The binder in this study covers a patch on a DUF4176 domain-containing protein from an unclassified Sarcina. Strands contribute a cluster of hydrophobic side chains to this surface, and the loops around them are rich in glutamines and charged residues. The binder, a helical miniprotein of 91 residues, lays its fourth helix across the patch, with help from its fifth helix and nearby loops.

Target sequence: MNIEGLLPIGSVVRIEKAPQQQLQIVGQGQANPVTKRVTDYSAVLFPQGYFDGDHMVLLDNEDIVQIDAYGYMDDESLEYTQHIENILAMLRDGRMTLDDLGQ

Starting binder: PNLEFIKKEIERVMSQYSDKELNSKKLRKKLKKYFTKVIKKNYPEKEKKDVLKYLDDFFKSLDFLIDEFVNGGGGKGSQSVKLAVKILLSN

Backbone model:
């Protein structure tokens, strides 16, 4: 599915690996400090919700096959989303490392 | 197509097994074959492709959930297989 930029937190989507399981986006931008992999989203199973970190799904825009709902958006959320998009672009281009984020 | 018939048949048949039995991929493959025959017998030819795709997507989604959240990640009862079936059928 051709998605430009990041979907809002709270968006409900489906991915190719599980086309009938809804996922709810709960985070934009996820970095694995061990593998150094960055992904577009962290999500939980919908409607089951959050249990713990072992029960989250990491996914990219390319994995999404259907959008069932968009999350709430306002000026503040759009500014945050743009900020995360910029960070992800720099991490993926090699212009920034995880160490640069001070974590 | 009207998916209520096949959804009800899936619910009826899968409710007859335990979570442990449904965790078996061998059983899920046999059940998929059974439901494939049910669809071919009960749906008009024009609808069979769409209903068989629904069935494929159902089992693909169920296999993902079992592999990742029932058997993976420490696996102890975070989500039962029967609950997963019920939620998938509600979609």
């Amino acid at each position: 599915m051709n998605i430009e930029g990041l979907l809002p937190i709270g968006s409900v989507v489906r991915i190719e690996k599980a086309p009938q399981q809804q996922l709810q986006i709960v985070g934009q931008g996820q970095a694995n400090p061990v593998t150094k992999r960055v992904t577009d989203y962290s999500a939980v199973l919908f409607p089951q919700g959050y249990f713990d970190g072992d029960h989250m799904v990491l996914l990219d825009n390319e994995d999404i096959v259907q959008i069932d709902a968009y999350g709430y958006m306002d000026d503040e959320s759009l500014e945050y989303t743009q900020h995360i998009e910029n960070i992800l672009a720099m991490l993926r281009d090699g212009r920034m490392t995880l160490d640069d984020l001070g974590q | 197509p009207n998916l209520e018939f096949i959804k009800k048949e899936i619910e009826r048949v899968m409710s007859q097994y335990s979570d442990k039995e449904l965790n078996s991929k061998k059983l899920r493959k046999k059940l998929k074959k059974y439901f494939t025959k049910v669809i071919k017998k009960n749906y008009p030819e024009k609808e069979k492709k769409d209903v068989l795709k629904y069935l494929d997507d159902f089992f693909k989604s169920l296999d993902f959930l079992i592999d990742e959240f029932v058997n993976g990640g420490g696996g102890k009862g975070s989500q039962s297989v029967k609950l997963a079936v019920k939620i998938l059928l509600s979609n």

All the structures and outcomes here come from computation, and none has been checked by experiment. Each round makes substitutions in the template, meaning the best binder so far, and is judged against it.

Round 1 tries K60Y. In the fourth helix, K60 forms a salt bridge with target E16, hydrogen bonds to that residue's backbone and lies against target K17 and P19. The substitution is predicted to impair binding, and the variant has no reliable docked position. Tyrosine lacks the positive charge that pairs with E16, which is a likely cause.

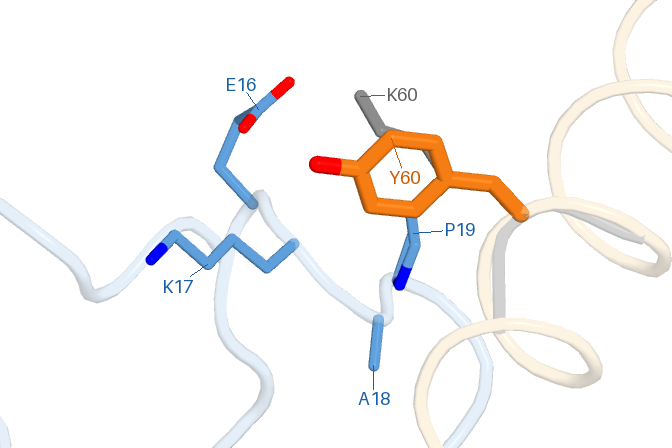
K60Y is overlaid on the template's pose beside target E16, K17, A18 and P19, with the old side chain gray, the new one orange and the target's residues blue. Dashes in these pictures mark polar contacts in a single prediction; some don't hold up in repeat predictions, and the text doesn't count them.

Round 2 combines D57L/F58L/L65Y, all in the fourth helix. D57 rests on target P19 and Q20, F58 grazes Q20, and L65 contacts target Q21 and L45. This variant is predicted to bind far more weakly, and its placement is uncertain. Tyrosine may be too bulky for the leucine's space, though either of the other changes could be responsible.

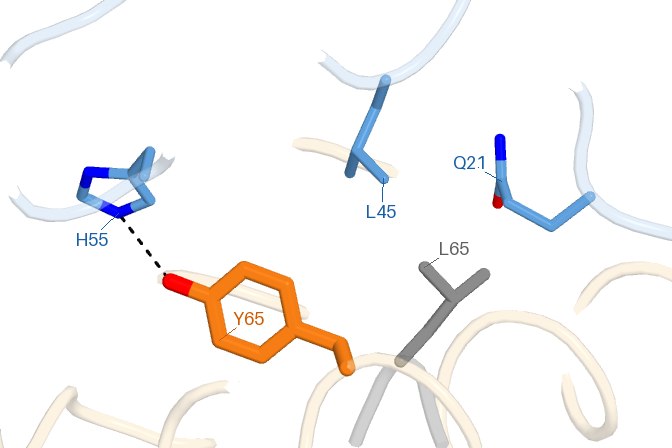
L65Y is shown with target Q21, L45 and H55.

Round 3 tests S61I/G73A. S61 sits against target A18 and Q20 and hydrogen bonds to the Q20 backbone, while the loop residue G73 only brushes target D54. The pair is expected to reduce affinity sharply, and no convincing complex emerges. Isoleucine has no hydroxyl and needs more room than serine, so it probably fits poorly so near the target's backbone. The lost glycine may also matter.

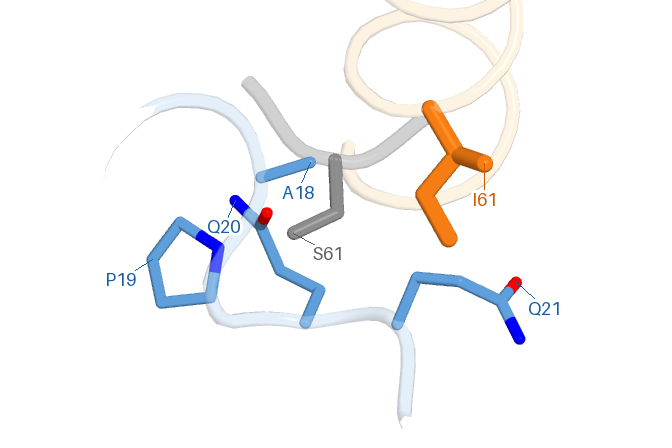
S61I is shown with target A18, P19, Q20 and Q21.

In round 4 the substitutions are L65K/L88Y. L65 touches target Q21 and L45, and L88, in the fifth helix, touches target Q20 and Q21. Together they are predicted to be very damaging, leaving the binding mode unresolved. A charge beside the hydrophobic L45 could be costly, as could a large ring against the glutamines. The template is still the starting design.

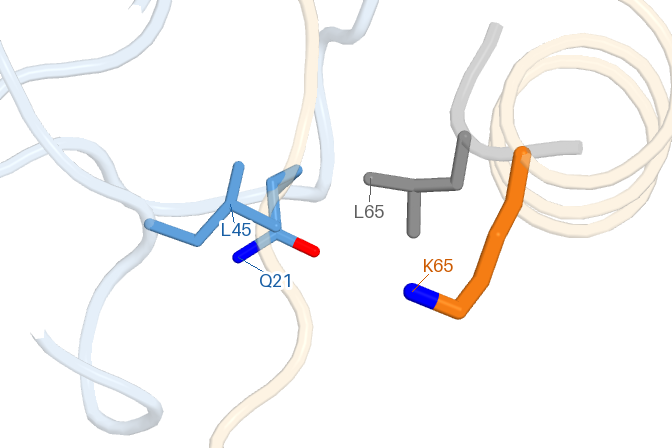
L65K is overlaid on the template's pose, near target Q21 and L45.

Round 5 introduces F64W/L83K. F64 lies on target K17 and A18, whereas L83, in the fifth helix, has no lasting contact with the target. The combination is predicted to improve binding and becomes the template. W64 keeps both contacts and adds target I15, L45 and V57, while K83 makes no steady contact. The larger indole ring plausibly reaches hydrophobic strand residues that phenylalanine could not, although the two changes are not tested separately.

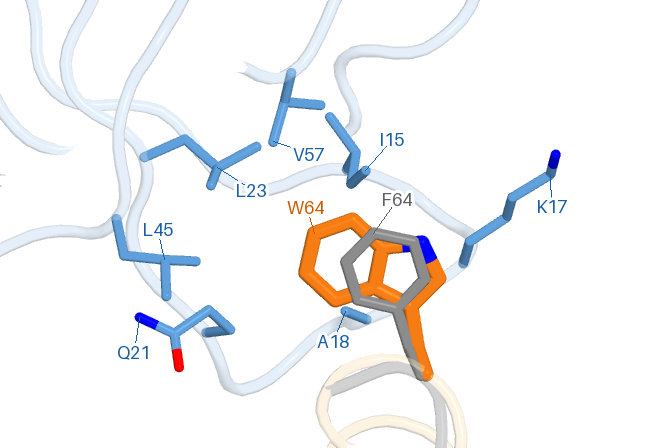
F64W is shown among target I15, K17, A18, Q21, L23, L45 and V57.

Round 6 makes the single substitution M14F in the first helix, where the methionine is away from the interface. It is expected to enhance affinity and is carried forward. F14 does not engage the target either, but contacts appear elsewhere: binder E68 hydrogen bonds to target H55, and binder F69 and S78 meet target D54, the serine through a hydrogen bond. The ring may adjust how the binder's helices pack, and with that how they face the target.

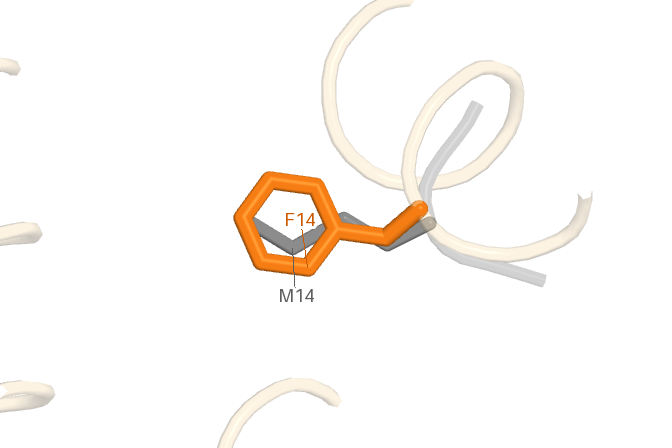
M14F is shown, with no target residue near enough to draw.

Round 7 brings E4S/L27F/S90N, in the first, third and fifth helices. None of the original residues has a persistent target contact. The set is predicted to be tolerated, with essentially no change, and the template stays as it is. The new side chains also stay clear of the target.

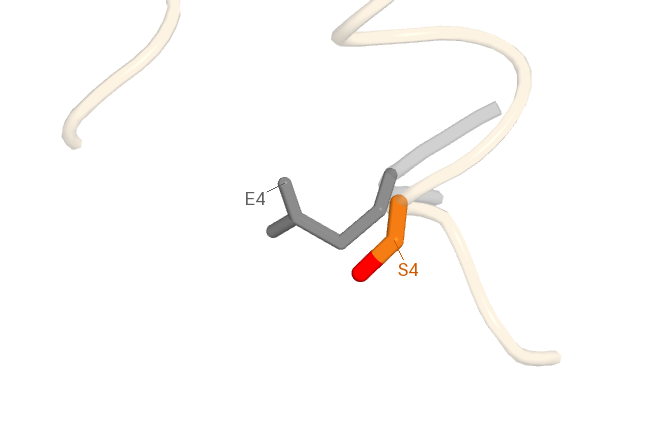
E4S is shown, with the target out of view.

Round 8 pairs L27F/S80T, changing a third-helix residue and a loop residue that both lack steady contact with the target. The variant is predicted to bind more weakly. Neither replacement engages the target. Binder W64 gains target L23, but binder F69 and S78 let go of target D54, and binder L88 loses target Q21. The effect seems indirect and cannot be assigned to either substitution.

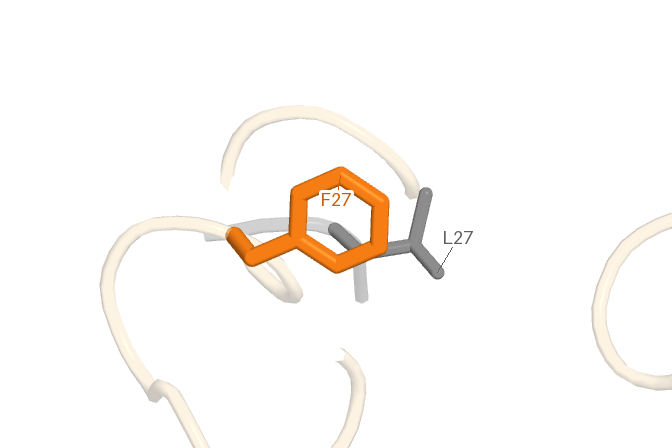
L27F is shown, with no target residue close by.

Round 9 tests E68Q, at the fourth-helix glutamate that hydrogen bonds to target H55. This is expected to reduce affinity. Q68 holds no steady contact, binder W64 loses target L45, and the links from binder F69 and S78 to target D54 disappear. Since glutamine is nearly the same size, the carboxylate is probably what matters, being the stronger hydrogen bond acceptor for a histidine.

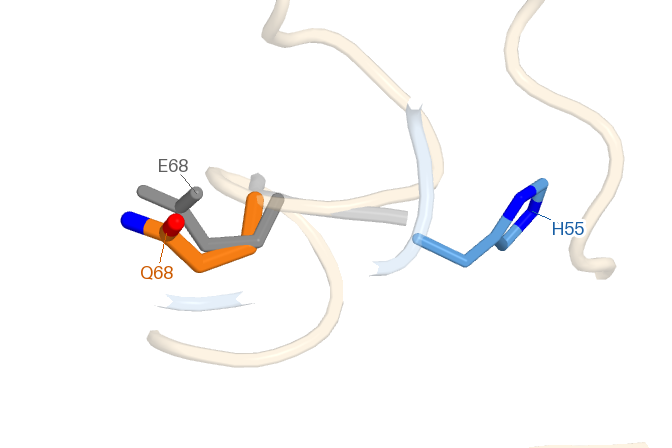
E68Q is shown beside target H55.

Round 10 tries D19E/K41E/Q79M. D19 and K41, in the second and third helices, are off the interface, and the loop residue Q79 lies against target L45 in the current template. Predicted binding is about the same, so nothing is kept. M79 only skims L45, and the new glutamates make no stable contact. Binder W64 gains target L23, and binder E68 and N91 add hydrogen bonds to target H55 and Q21. Meanwhile binder L65 and L88 lose Q21, and binder F69 loses target D54. These shifts may cancel out.

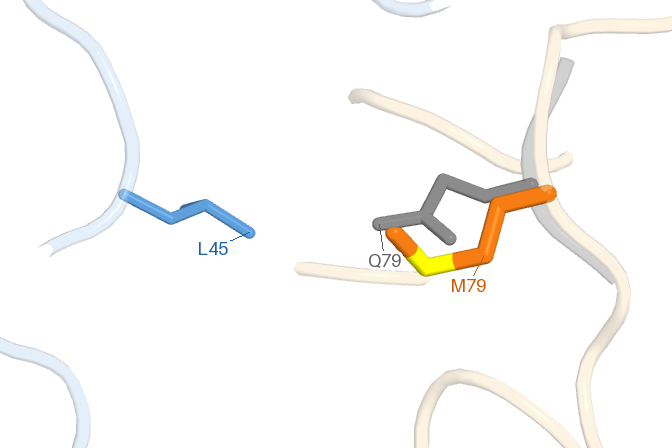
Q79M is shown near target L45, with the old binder overlaid on the new pose.

Round 11 combines D57P/W64I/L88V. D57 contacts target P19 and Q20, W64 spans target I15, K17, A18, L45 and V57, and L88 meets target Q20 and Q21. The trio is predicted to impair binding severely, and the variant cannot be placed with confidence. Proline tends to disrupt a helix, and isoleucine and valine have less reach than the residues they replace, so any of the three could contribute.

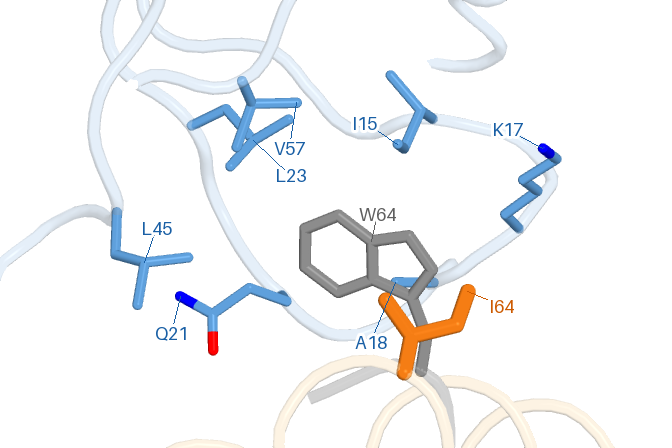
W64I is overlaid on the template's pose, among target I15, K17, A18, Q21, L23, L45 and V57.

Round 12 makes G73S/K83D/I87V. In the template, G73 and K83 lightly touch target H55 and F51 respectively, and I87 rests on target Q48. The changes are predicted to be damaging. V87 still reaches Q48, but S73 and D83 have no steady contact, and binder E68, F69 and S78 lose their hold on target H55 and D54. Replacing the flexible glycine or reversing the charge at position 83 may unsettle this edge of the interface.

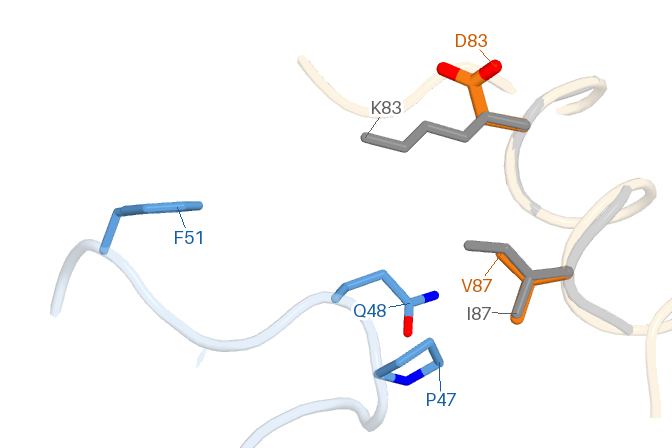
I87V and K83D are shown with target P47, Q48 and F51.

Round 13 reverses a charge with K30E, at a third-helix lysine that does not engage the target. The variant is predicted to bind more weakly. E30 is also off the interface, yet the hydrogen bonds from binder E68 to target H55 and from binder S78 to target D54 vanish. Added negative charge may be unwelcome against an acidic target, but no direct contact explains the result.

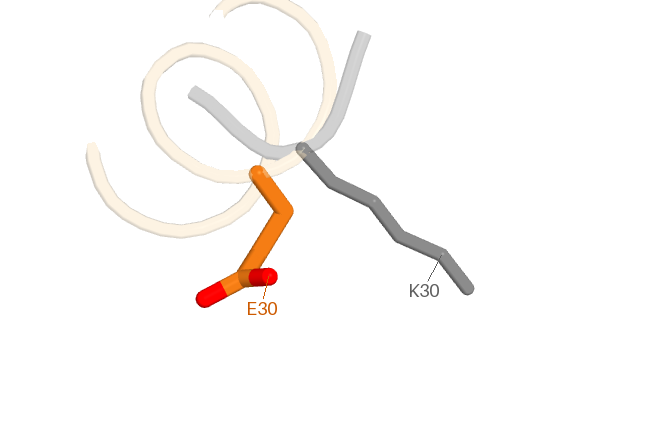
K30E is shown, too far from the target for any of its residues to appear.

Round 14 tests K60H/W64D/G75S. K60 supplies the salt bridge to target E16, W64 covers the hydrophobic strand residues, and the loop residue G75 grazes target G53. A large drop in affinity is expected, and no dependable pose is found. Histidine, like tyrosine earlier, is a poor stand-in for lysine's long, charged side chain, and aspartate would put a charge on a nonpolar surface. Both are plausible causes.

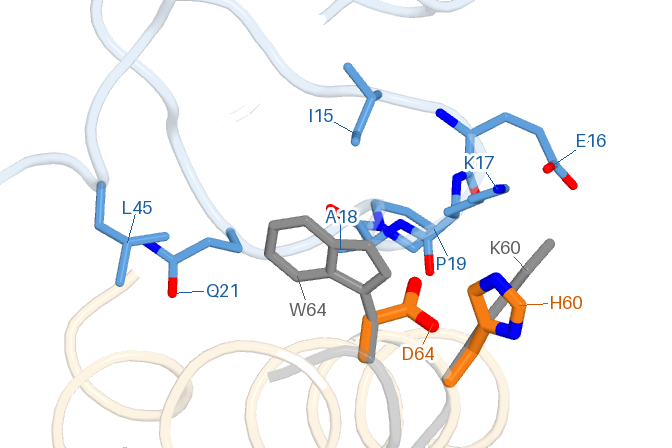
W64D and K60H are overlaid on the template's pose, near target I15, E16, K17, A18, P19, Q21 and L45.

Round 15 takes S90N on its own, at a fifth-helix serine with no regular target contact. It is predicted to impair binding. N90 makes no steady contact, while binder E68 loses its bond to target H55 and binder F69 and S78 part from target D54. Why is unclear. The same substitution belonged to the neutral set in round 7, so its effect may depend on what accompanies it.

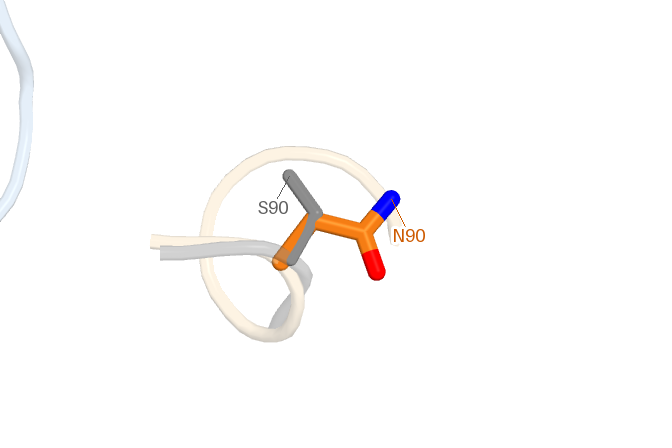
S90N is shown, with no target residue in range.

Round 16 pairs D19E/K30E, at two positions away from the interface. The pair is expected to reduce affinity. Neither glutamate engages the target, and the hydrogen bond between binder E68 and target H55 is lost. K30E is the likelier cause, since it has a similar predicted effect alone.

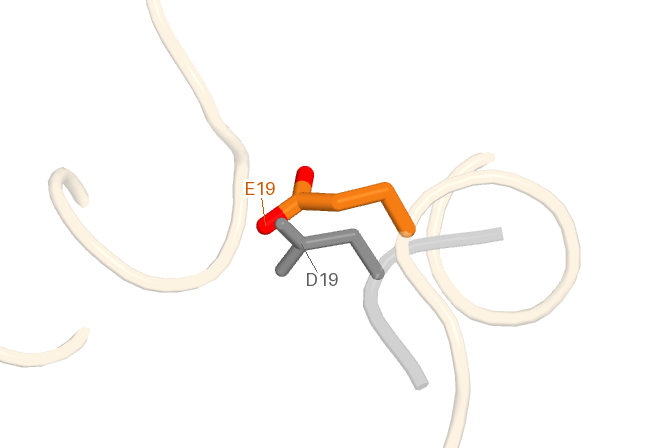
D19E is shown, with no target residue nearby.

Round 17 combines K41E/Q79M/S80T. Of the three original residues, only Q79 has a steady contact, with target L45. The combination is predicted to be advantageous and becomes the template. M79 now lies against target F51, a good match for a flexible nonpolar side chain, while E41 and T80 stay off the interface. Binder W64 adds target L23, and binder E68 gains packing and a backbone hydrogen bond with target H55. Binder L65 loses target Q21, and the D54 contacts of binder F69 and S78 go too. Each substitution has already appeared in a neutral or unfavorable set, so the gain seems to depend on the combination, perhaps with T80 helping to position M79.

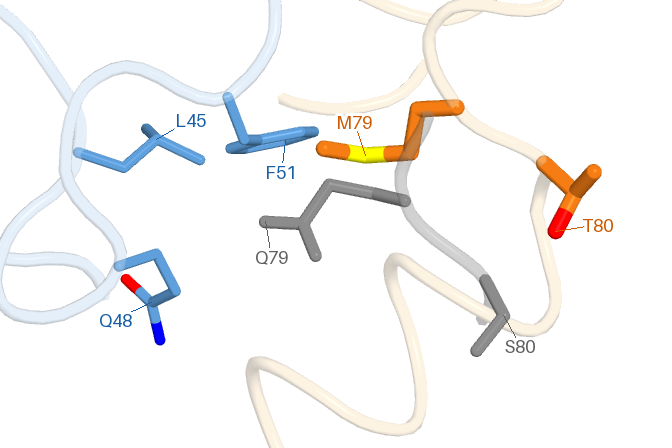
Q79M and S80T are shown with target L45, Q48 and F51.

That variant is the best overall. It carries M14F/K41E/F64W/Q79M/S80T/L83K, has a confidently modelled interface, and is predicted to bind far more tightly than the starting design.

Final binder: PNLEFIKKEIERVFSQYSDKELNSKKLRKKLKKYFTKVIKENYPEKEKKDVLKYLDDFFKSLDWLIDEFVNGGGGKGSMTVKKAVKILLSN

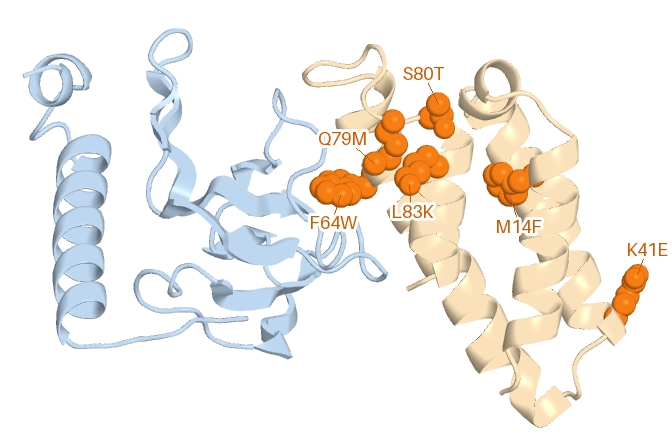
The final complex is shown with the target pale blue, the binder pale orange and the side chains that differ from the start as orange spheres.

Against this target, the predictions favor a helix with a large hydrophobic center and polar anchors on either side. The center is a tryptophan at binder position 64, covering target I15, L23, L45 and V57, supported by nonpolar L65 and F69. One anchor is a lysine at 60 for target E16, and the other is a glutamate at 68 for target H55. A small hydrogen-bonding serine at 61 suits the backbone of target Q20, a residue that binder Y54, D57, L88 and N91 also contact. At the rim, the favored design sets a methionine at 79 against target F51 and an isoleucine at 87 against target Q48.

The predictions argue against removing the charge at 60 or 68. Less certainly, because the changes came in groups, they disfavor a smaller or charged residue at 64, a bulky one at 61, tyrosine or lysine at 65, and proline within the binding helix. Positions away from the interface also deserve care: phenylalanine at 14 is favored, while glutamate at 30 and asparagine introduced alone at 90 are best avoided.